User: The target is the septum formation-related domain-containing protein from Microcella.

Target sequence: MPSDAPVRDDEGQIVEPNEQTDAFALEVGDCLDDATAEGAVTTVPTVPCAEPHDSEVYAAFTLNESAYPGERGLQGKAQVLCLPAFEEFVGEPYLDSRLDFAFYYPTEASWAAGDREVLCVAFDPEGPVSGSLRGVTD

Starting binder: QNNGGPGSRNYYPLSKEKFARFIVDYKENGSGIESLTEEEKALLRKISEETYQKKLEYLARKAAEAQ

Co-folded model of the target and the binder:
């Protein structure tokens, strides 16, 4: 088992940095140091949201397909799901926001093992932020 | 490291430009999005066009402010 479950408080928030958090242990509300992520990853660095971080997990979706949709199909489905969730999360239309989003999605191999989850993360293209991006337009 | 193995997840960062080109880039190469429904494709095309129009409006506004 990839071994690093993050340490969380009673509200589920990560309370100490973990440079090798299991990619399958991420939850909505987690803040990530994932600026260098590319391709497929097994771990993702996590930090408390009060500390500087690259992105924040704002939504999770479970896909219902049994057949593997293909990588581009998954990317399309994730964009369809994560975009409206992004607008609800930050509190402004995507096109009016300087913020952007990314997502983590199944590999073909993890799909074959049962993985069906899309995780949506919000980030500022200009660099790390501290605190949550939820309702940042307030 | 088992790149792409069952213990891994893919990562896909966006930009407004990358989003706007997603559905267009696949027209010329044909395939890869057959698993999307027609409704999903239509939504992506609509959002891609709106993204592109907003980008054009933004650029025009910034050009006018710089004069």
């Amino acid at each position: 088992m990839p071994s690093d479950a993050p340490v969380r408080d009673d509200e589920g928030q990560i309370v100490e940095p973990n440079e090798q958090t299991d990619a399958f242990a991420l939850e909505v509300g987690d803040c990530l140091d994932d600026a260098t992520a590319e391709g497929a990853v097994t771990t993702v660095p996590t930090v408390p949201c009060a500390e500087p971080h690259d992105s924040e997990v704002y939504a999770a979706f479970t896909l219902n397909e049994s057949a593997y949709p293909g990588e581009r199909g998954l990317q399309g489905k994730a964009q369809v799901l994560c975009l409206p969730a992004f607008e609800e999360f930050v509190g402004e239309p995507y096109l009016d926001s300087r913020l952007d989003f990314a997502f983590y999605y199944p590999t073909e191999a993890s799909w074959a093992a049962g993985d069906r989850e899309v995780l949506c993360v919000a980030f500022d293209p200009e660099g790390p932020v501290s605190g949550s991006l939820r309702g940042v337009t307030d | 490291q088992n790149n792409g193995g069952p213990g891994s997840r893919n990562y896909y960062p966006l930009s407004k430009e990358k989003f706007a080109r997603f559905i267009v880039d696949y027209k010329e190469n044909g395939s890869g999005i057959e698993s999307l429904t027609e409704e999903e494709k239509a939504l992506l095309r609509k959002i891609s066009e709106e993204t592109y129009q907003k980008k054009l409006e933004y650029l025009a506004r910034k050009a006018a402010e710089a004069q």

All structures and binding effects here are computed estimates that would need testing in the laboratory.

What does Arg9→Ile/Tyr11→Leu do to the binder?

Expert: Predicted binding is reduced. In the binder's N-terminal loop, Ile9 packs against target Ala23, Phe24 and Tyr104 but gives up arginine's salt bridges to Asp115 and Glu117. On the adjoining strand, Leu11 loses target Ala102, and binder Lys16 also loses its salt bridge. These losses may together outweigh the new packing, and the starting design stays.

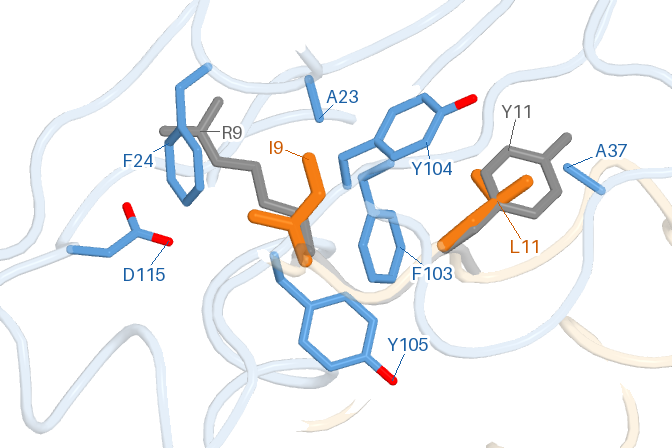
Arg9→Ile/Tyr11→Leu near target Phe24, Ala37, Tyr104 and Asp115, with old side chains gray, new ones orange and target residues blue. Each close-up shows one of several predicted models, with close polar atoms joined by dashes; the discussion ignores those that don't recur across predictions.

User: What about Lys16→Gln/Leu44→Phe?

Expert: Predicted binding is greatly reduced. Lys16, in the binder's first helix, pairs with target Asp100 and hydrogen-bonds to the backbone of Ser97 and Leu99. Shorter, neutral glutamine touches only target Tyr94. Position 44, in the second helix, keeps target Val80, so the missing lysine network is the likelier cause.

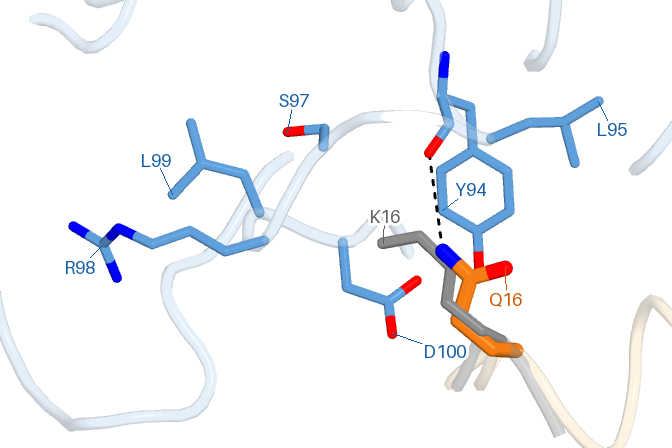
Lys16→Gln beside target Tyr94, Ser97, Leu99 and Asp100.

User: And Tyr11→Asp/Leu44→Trp?

Expert: Predicted binding is sharply reduced, and the complex cannot be modelled reliably. Aspartate would put a charge where tyrosine lies against target Ala37, Ala102 and Tyr104, while tryptophan might crowd target Val80. Either could be responsible.

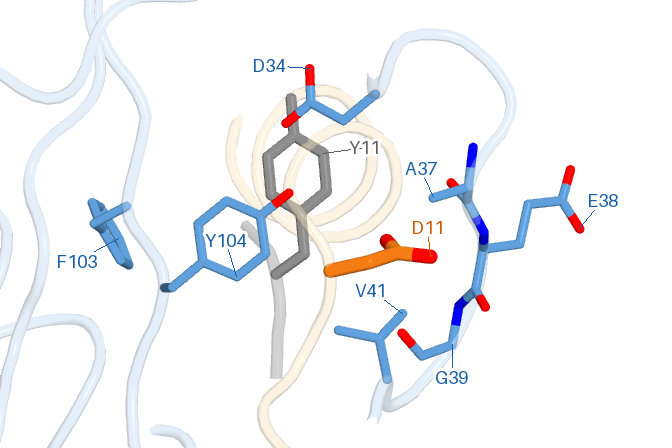
Tyr11→Asp near target Asp34, Ala37 and Tyr104.

User: How does Tyr12→His/Leu36→Ser fare?

Expert: This candidate's predicted binding is much reduced. His12 keeps the strand's contacts with target Gln75, Phe103 and Tyr105, even adding a hydrogen bond to Gln75. In the loop between the binder's helices, Leu36 covers target Gly76 and Lys77, whereas serine only grazes Lys77. Less nonpolar surface at either site could explain the drop.

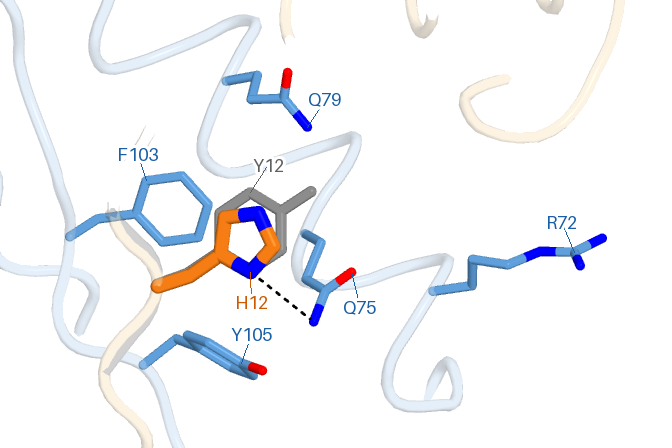
Tyr12→His among target Gln75, Phe103 and Tyr105.

User: What happens with Ser15→Pro/Phe22→Leu?

Expert: Predicted binding is strongly reduced, with no dependable placement of the binder. Phe22, in the first helix, rests on target Gln75, Gly76 and Gln79, which leucine may cover less well. Ser15 makes little contact, but proline could constrain the backbone just before Lys16.

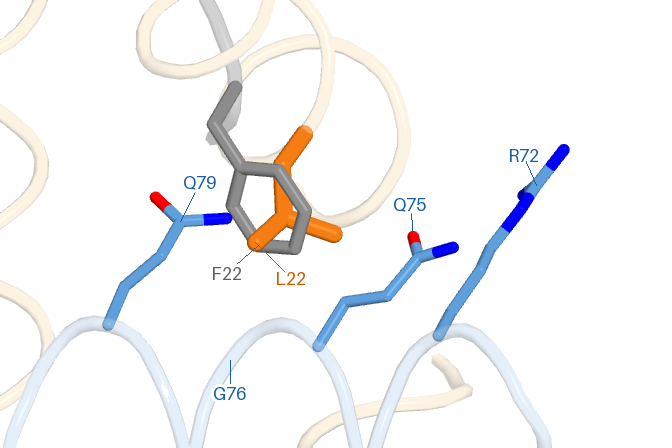
Phe22→Leu facing target Gln75, Gly76 and Gln79.

User: And Glu40→Asp/Leu43→Ser, in the second helix?

Expert: Predicted binding is reduced. Asp40 keeps the salt bridge to target Lys77 but lies near the similarly charged Glu65. Ser43 hardly reaches target Val80, which leucine packs against, so that nonpolar patch is probably less well buried.

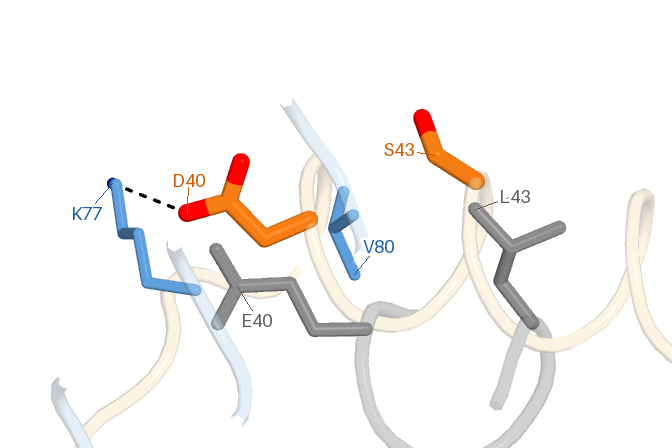
Glu40→Asp/Leu43→Ser beside target Lys77 and Val80.

User: What does Gly4→Glu/Tyr11→Phe give?

Expert: It gives reduced predicted binding. Phe11 preserves tyrosine's contacts, but Glu4 loses glycine's backbone hydrogen bond to target Thr107, and binder Ser8 loses its bond to target Ser110. The loop may depend on glycine's flexibility here.

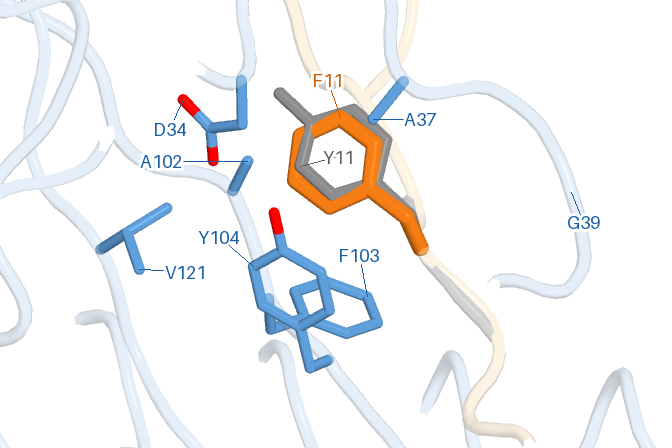
Tyr11→Phe near target Ala37, Ala102 and Tyr104.

User: What about Asn3→Val/Arg9→Leu?

Expert: Predicted binding is greatly reduced. Position 3 has no lasting contact either way. Leu9 trades salt bridges with target Asp115 and Glu117 for packing on Ala23, Phe24 and Tyr104. Isoleucine makes the same trade, so the contacts do not explain the size of this drop.

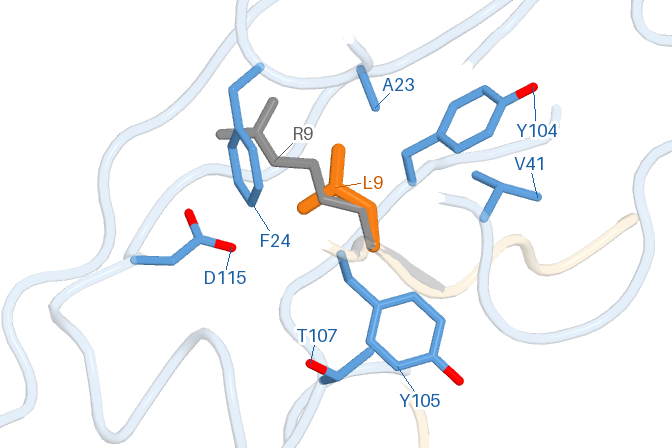
Arg9→Leu near target Ala23, Phe24, Tyr104 and Asp115.

User: How does Tyr11→Leu/Thr51→Ile fare?

Expert: Predicted binding is improved, and this becomes the best design so far. Leu11 loses target Ala102 but keeps Ala37, Tyr104 and the backbone bond to Gly39. In the second helix, Ile51 replaces a polar side chain against target Leu95, plausibly a better hydrophobic match. Binder Glu50 also reaches Leu95, and binder Leu14 gains target Phe103. Neither substitution can be credited alone.

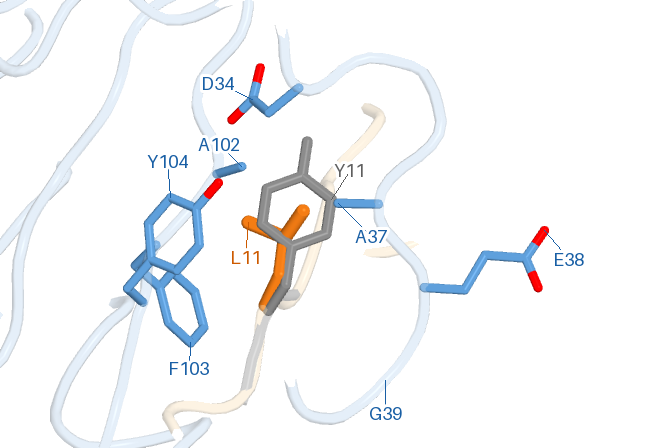
Tyr11→Leu near target Ala37, Gly39 and Tyr104.

User: What does adding Arg9→Ile/Lys55→Val to that design do?

Expert: Predicted binding is improved, so both substitutions carry forward into the best design so far. Ile9 again exchanges salt bridges for packing on target Ala23, Phe24 and Tyr104. Val55 brushes target Leu95, where lysine has no stable contact, and binder Phe22 gains target Val80, although a few hydrogen bonds disappear elsewhere. Ile9 and Leu11 fare poorly as a pair in the starting design, so the changes at 51 and 55 appear to matter.

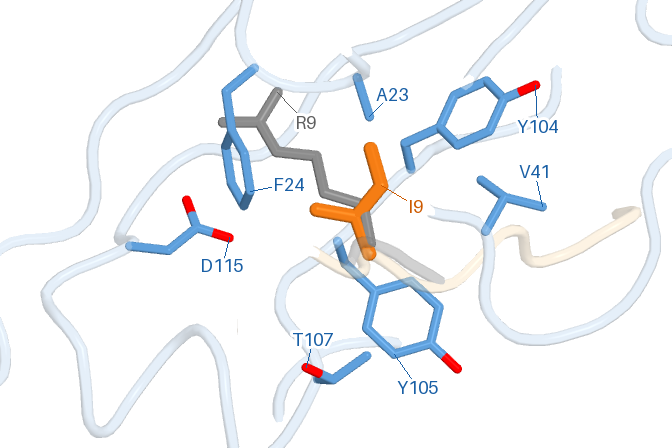
Arg9→Ile near target Ala23, Phe24, Tyr104 and Asp115.

User: And Tyr12→Met/Ser48→Phe on that background?

Expert: The pair leaves predicted binding greatly reduced. Met12 keeps target Gln75 and Phe103 but misses Tyr105, perhaps for lack of a flat ring. Phe48, in the second helix, adds bulk without finding the target, and binder Phe19 and Ser35 lose contacts.

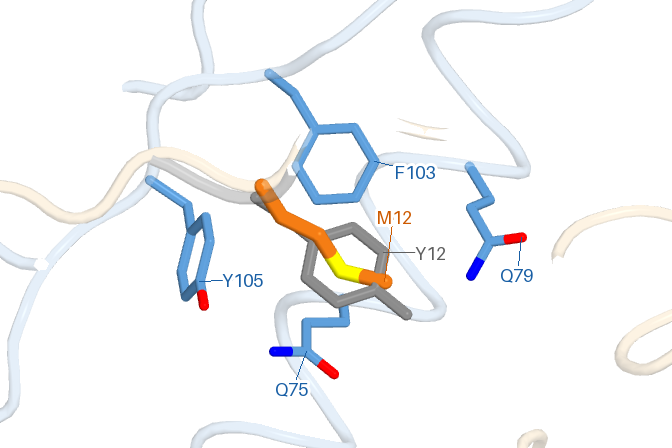
Tyr12→Met among target Gln75, Phe103 and Tyr105.

User: What about Tyr12→Met/Tyr26→Phe?

Expert: Predicted binding is reduced, and the best design so far stands. Position 26, in the first helix, makes no steady contact here with either ring. Met12 again misses target Tyr105, and binder Phe19 again loses target Gln79, pointing to methionine as a likely shared cost.

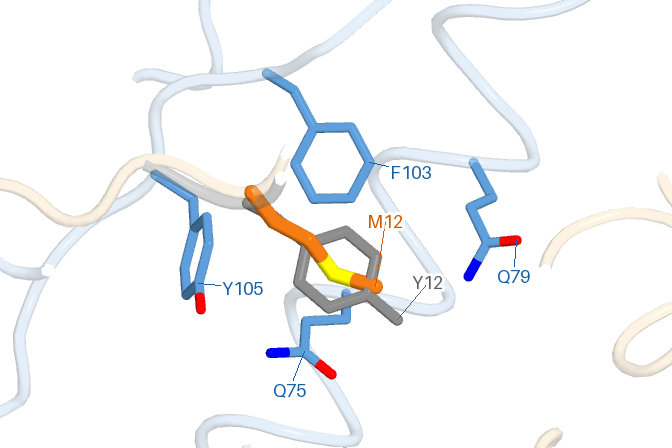
Tyr12→Met beside target Gln75, Gln79, Phe103 and Tyr105.

User: What happens with Phe19→Tyr/Glu40→Arg?

Expert: Predicted binding is severely reduced, and the binder's position is uncertain. Phe19, in the first helix, nestles among target Gln79, Leu83 and Tyr94, where an extra hydroxyl may not fit. Arg40 would replace a salt bridge to target Lys77 with a like charge.

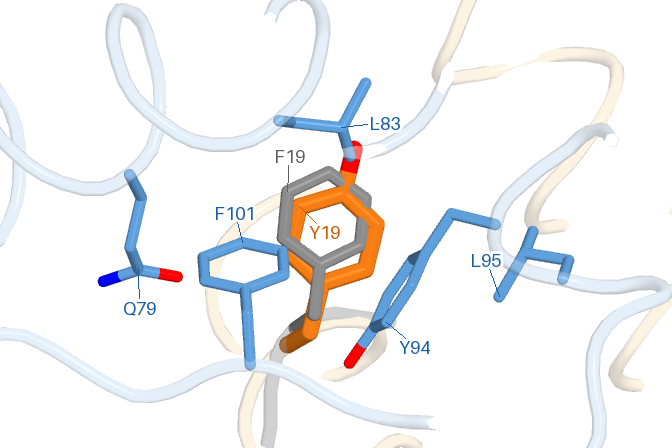
Phe19→Tyr among target Gln79, Leu83 and Tyr94.

User: And Tyr12→Leu/Phe19→Thr?

Expert: With these, predicted binding is reduced. Leu12, like methionine, misses target Tyr105. Thr19 hydrogen-bonds to target Tyr94 but loses Gln79 and Leu83. One polar bond seemingly cannot replace the surface two rings cover.

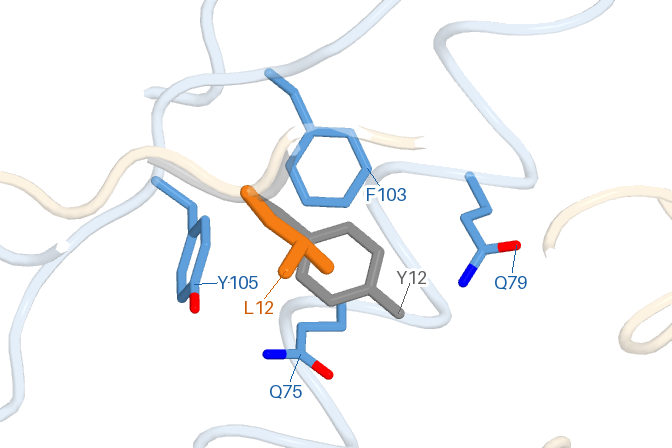
Tyr12→Leu near target Gln75, Phe103 and Tyr105.

User: How does Ser8→Ala/Glu40→Lys do?

Expert: Predicted binding is much reduced. Ala8 packs on target Ala40, Val41 and Thr42 but loses the backbone bond to Ser110. Lys40 pairs with target Glu65 instead of Lys77, and binder Ser35 also loses its bond to Lys77. The new salt bridge may be a poor exchange.

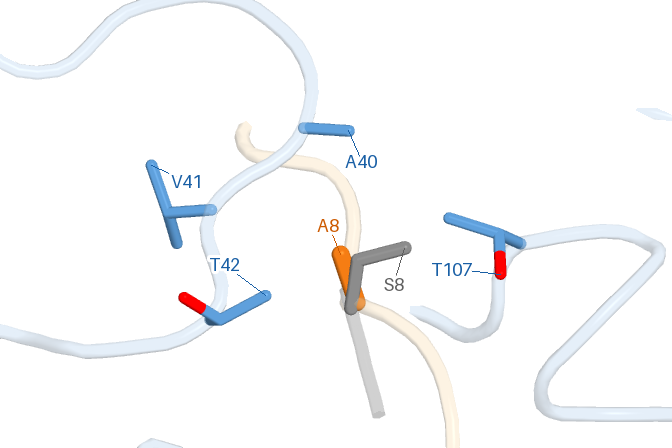
Ser8→Ala beside target Ala40, Val41, Thr42 and Thr107.

User: What about Asn2→Phe/Tyr12→Phe?

Expert: Predicted binding is essentially unchanged, so neither substitution is kept. Phe12 retains target Gln75, Phe103 and Tyr105, suggesting that the ring matters more than the hydroxyl. Position 2 loses only a glancing contact with target Thr42.

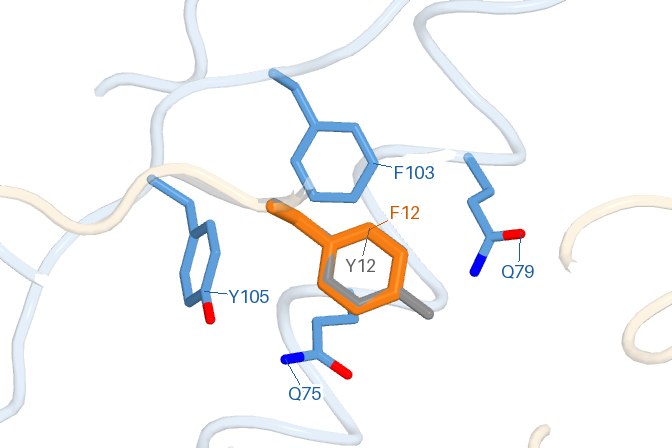
Tyr12→Phe among target Gln75, Phe103 and Tyr105.

User: And Ser8→Gly/Tyr12→Trp?

Expert: Predicted binding is reduced. Gly8 keeps the backbone bonds to target Thr107 and Ser110, and Trp12 keeps tyrosine's partners, but binder Lys16 loses its salt bridge to target Asp100. The contacts do not reveal whether the bulkier ring or the more flexible loop is responsible.

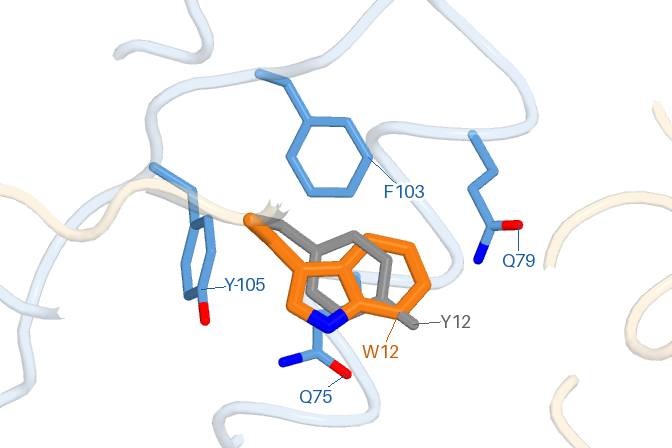
Tyr12→Trp near target Gln75, Phe103 and Tyr105.

User: Which design is best overall?

Expert: It is Arg9→Ile/Tyr11→Leu/Thr51→Ile/Lys55→Val, with a confidently modelled interface and predicted binding greatly improved over the start.

Final binder: QNNGGPGSINLYPLSKEKFARFIVDYKENGSGIESLTEEEKALLRKISEEIYQKVLEYLARKAAEAQ

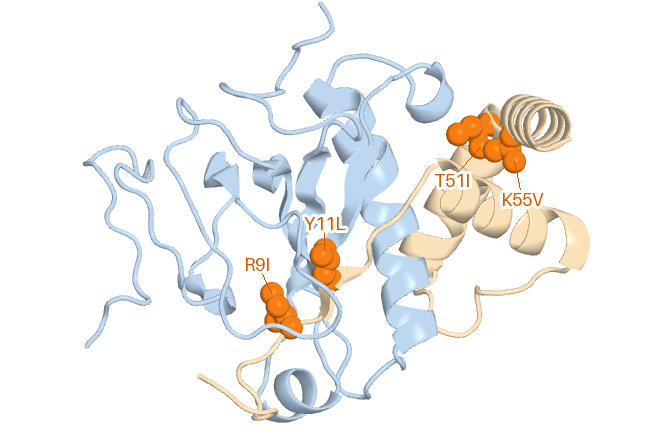
The whole final complex, with the target pale blue, the binder pale orange and side chains that differ from the start as orange spheres.

User: What does this target want from a binder?

Expert: The predictions favor an extended segment, binder positions 9 to 12, whose backbone pairs with target Val41, Tyr105, Gly39 and Phe103. Isoleucine at 9 and leucine at 11 suit the surface around target Tyr104 when accompanied by isoleucine at 51 and valine at 55, near target Leu95. Position 12 favors tyrosine or phenylalanine, reaching target Tyr105.

In the binder's helices, the predictions favor Lys16 for target Asp100 and the nearby backbone, and Glu40 for target Lys77. Binder Phe19, Phe22, Leu36, Leu43, Leu44 and Ile47 supply nonpolar cover along the target helix from Gly76 to Pro84.

Because substitutions come in pairs, individual penalties remain inferences. The predictions argue against a charge at binder position 11, a nonaromatic residue at 12, losing lysine at 16, a positive charge at 40, and small polar residues at 19, 36 or 43.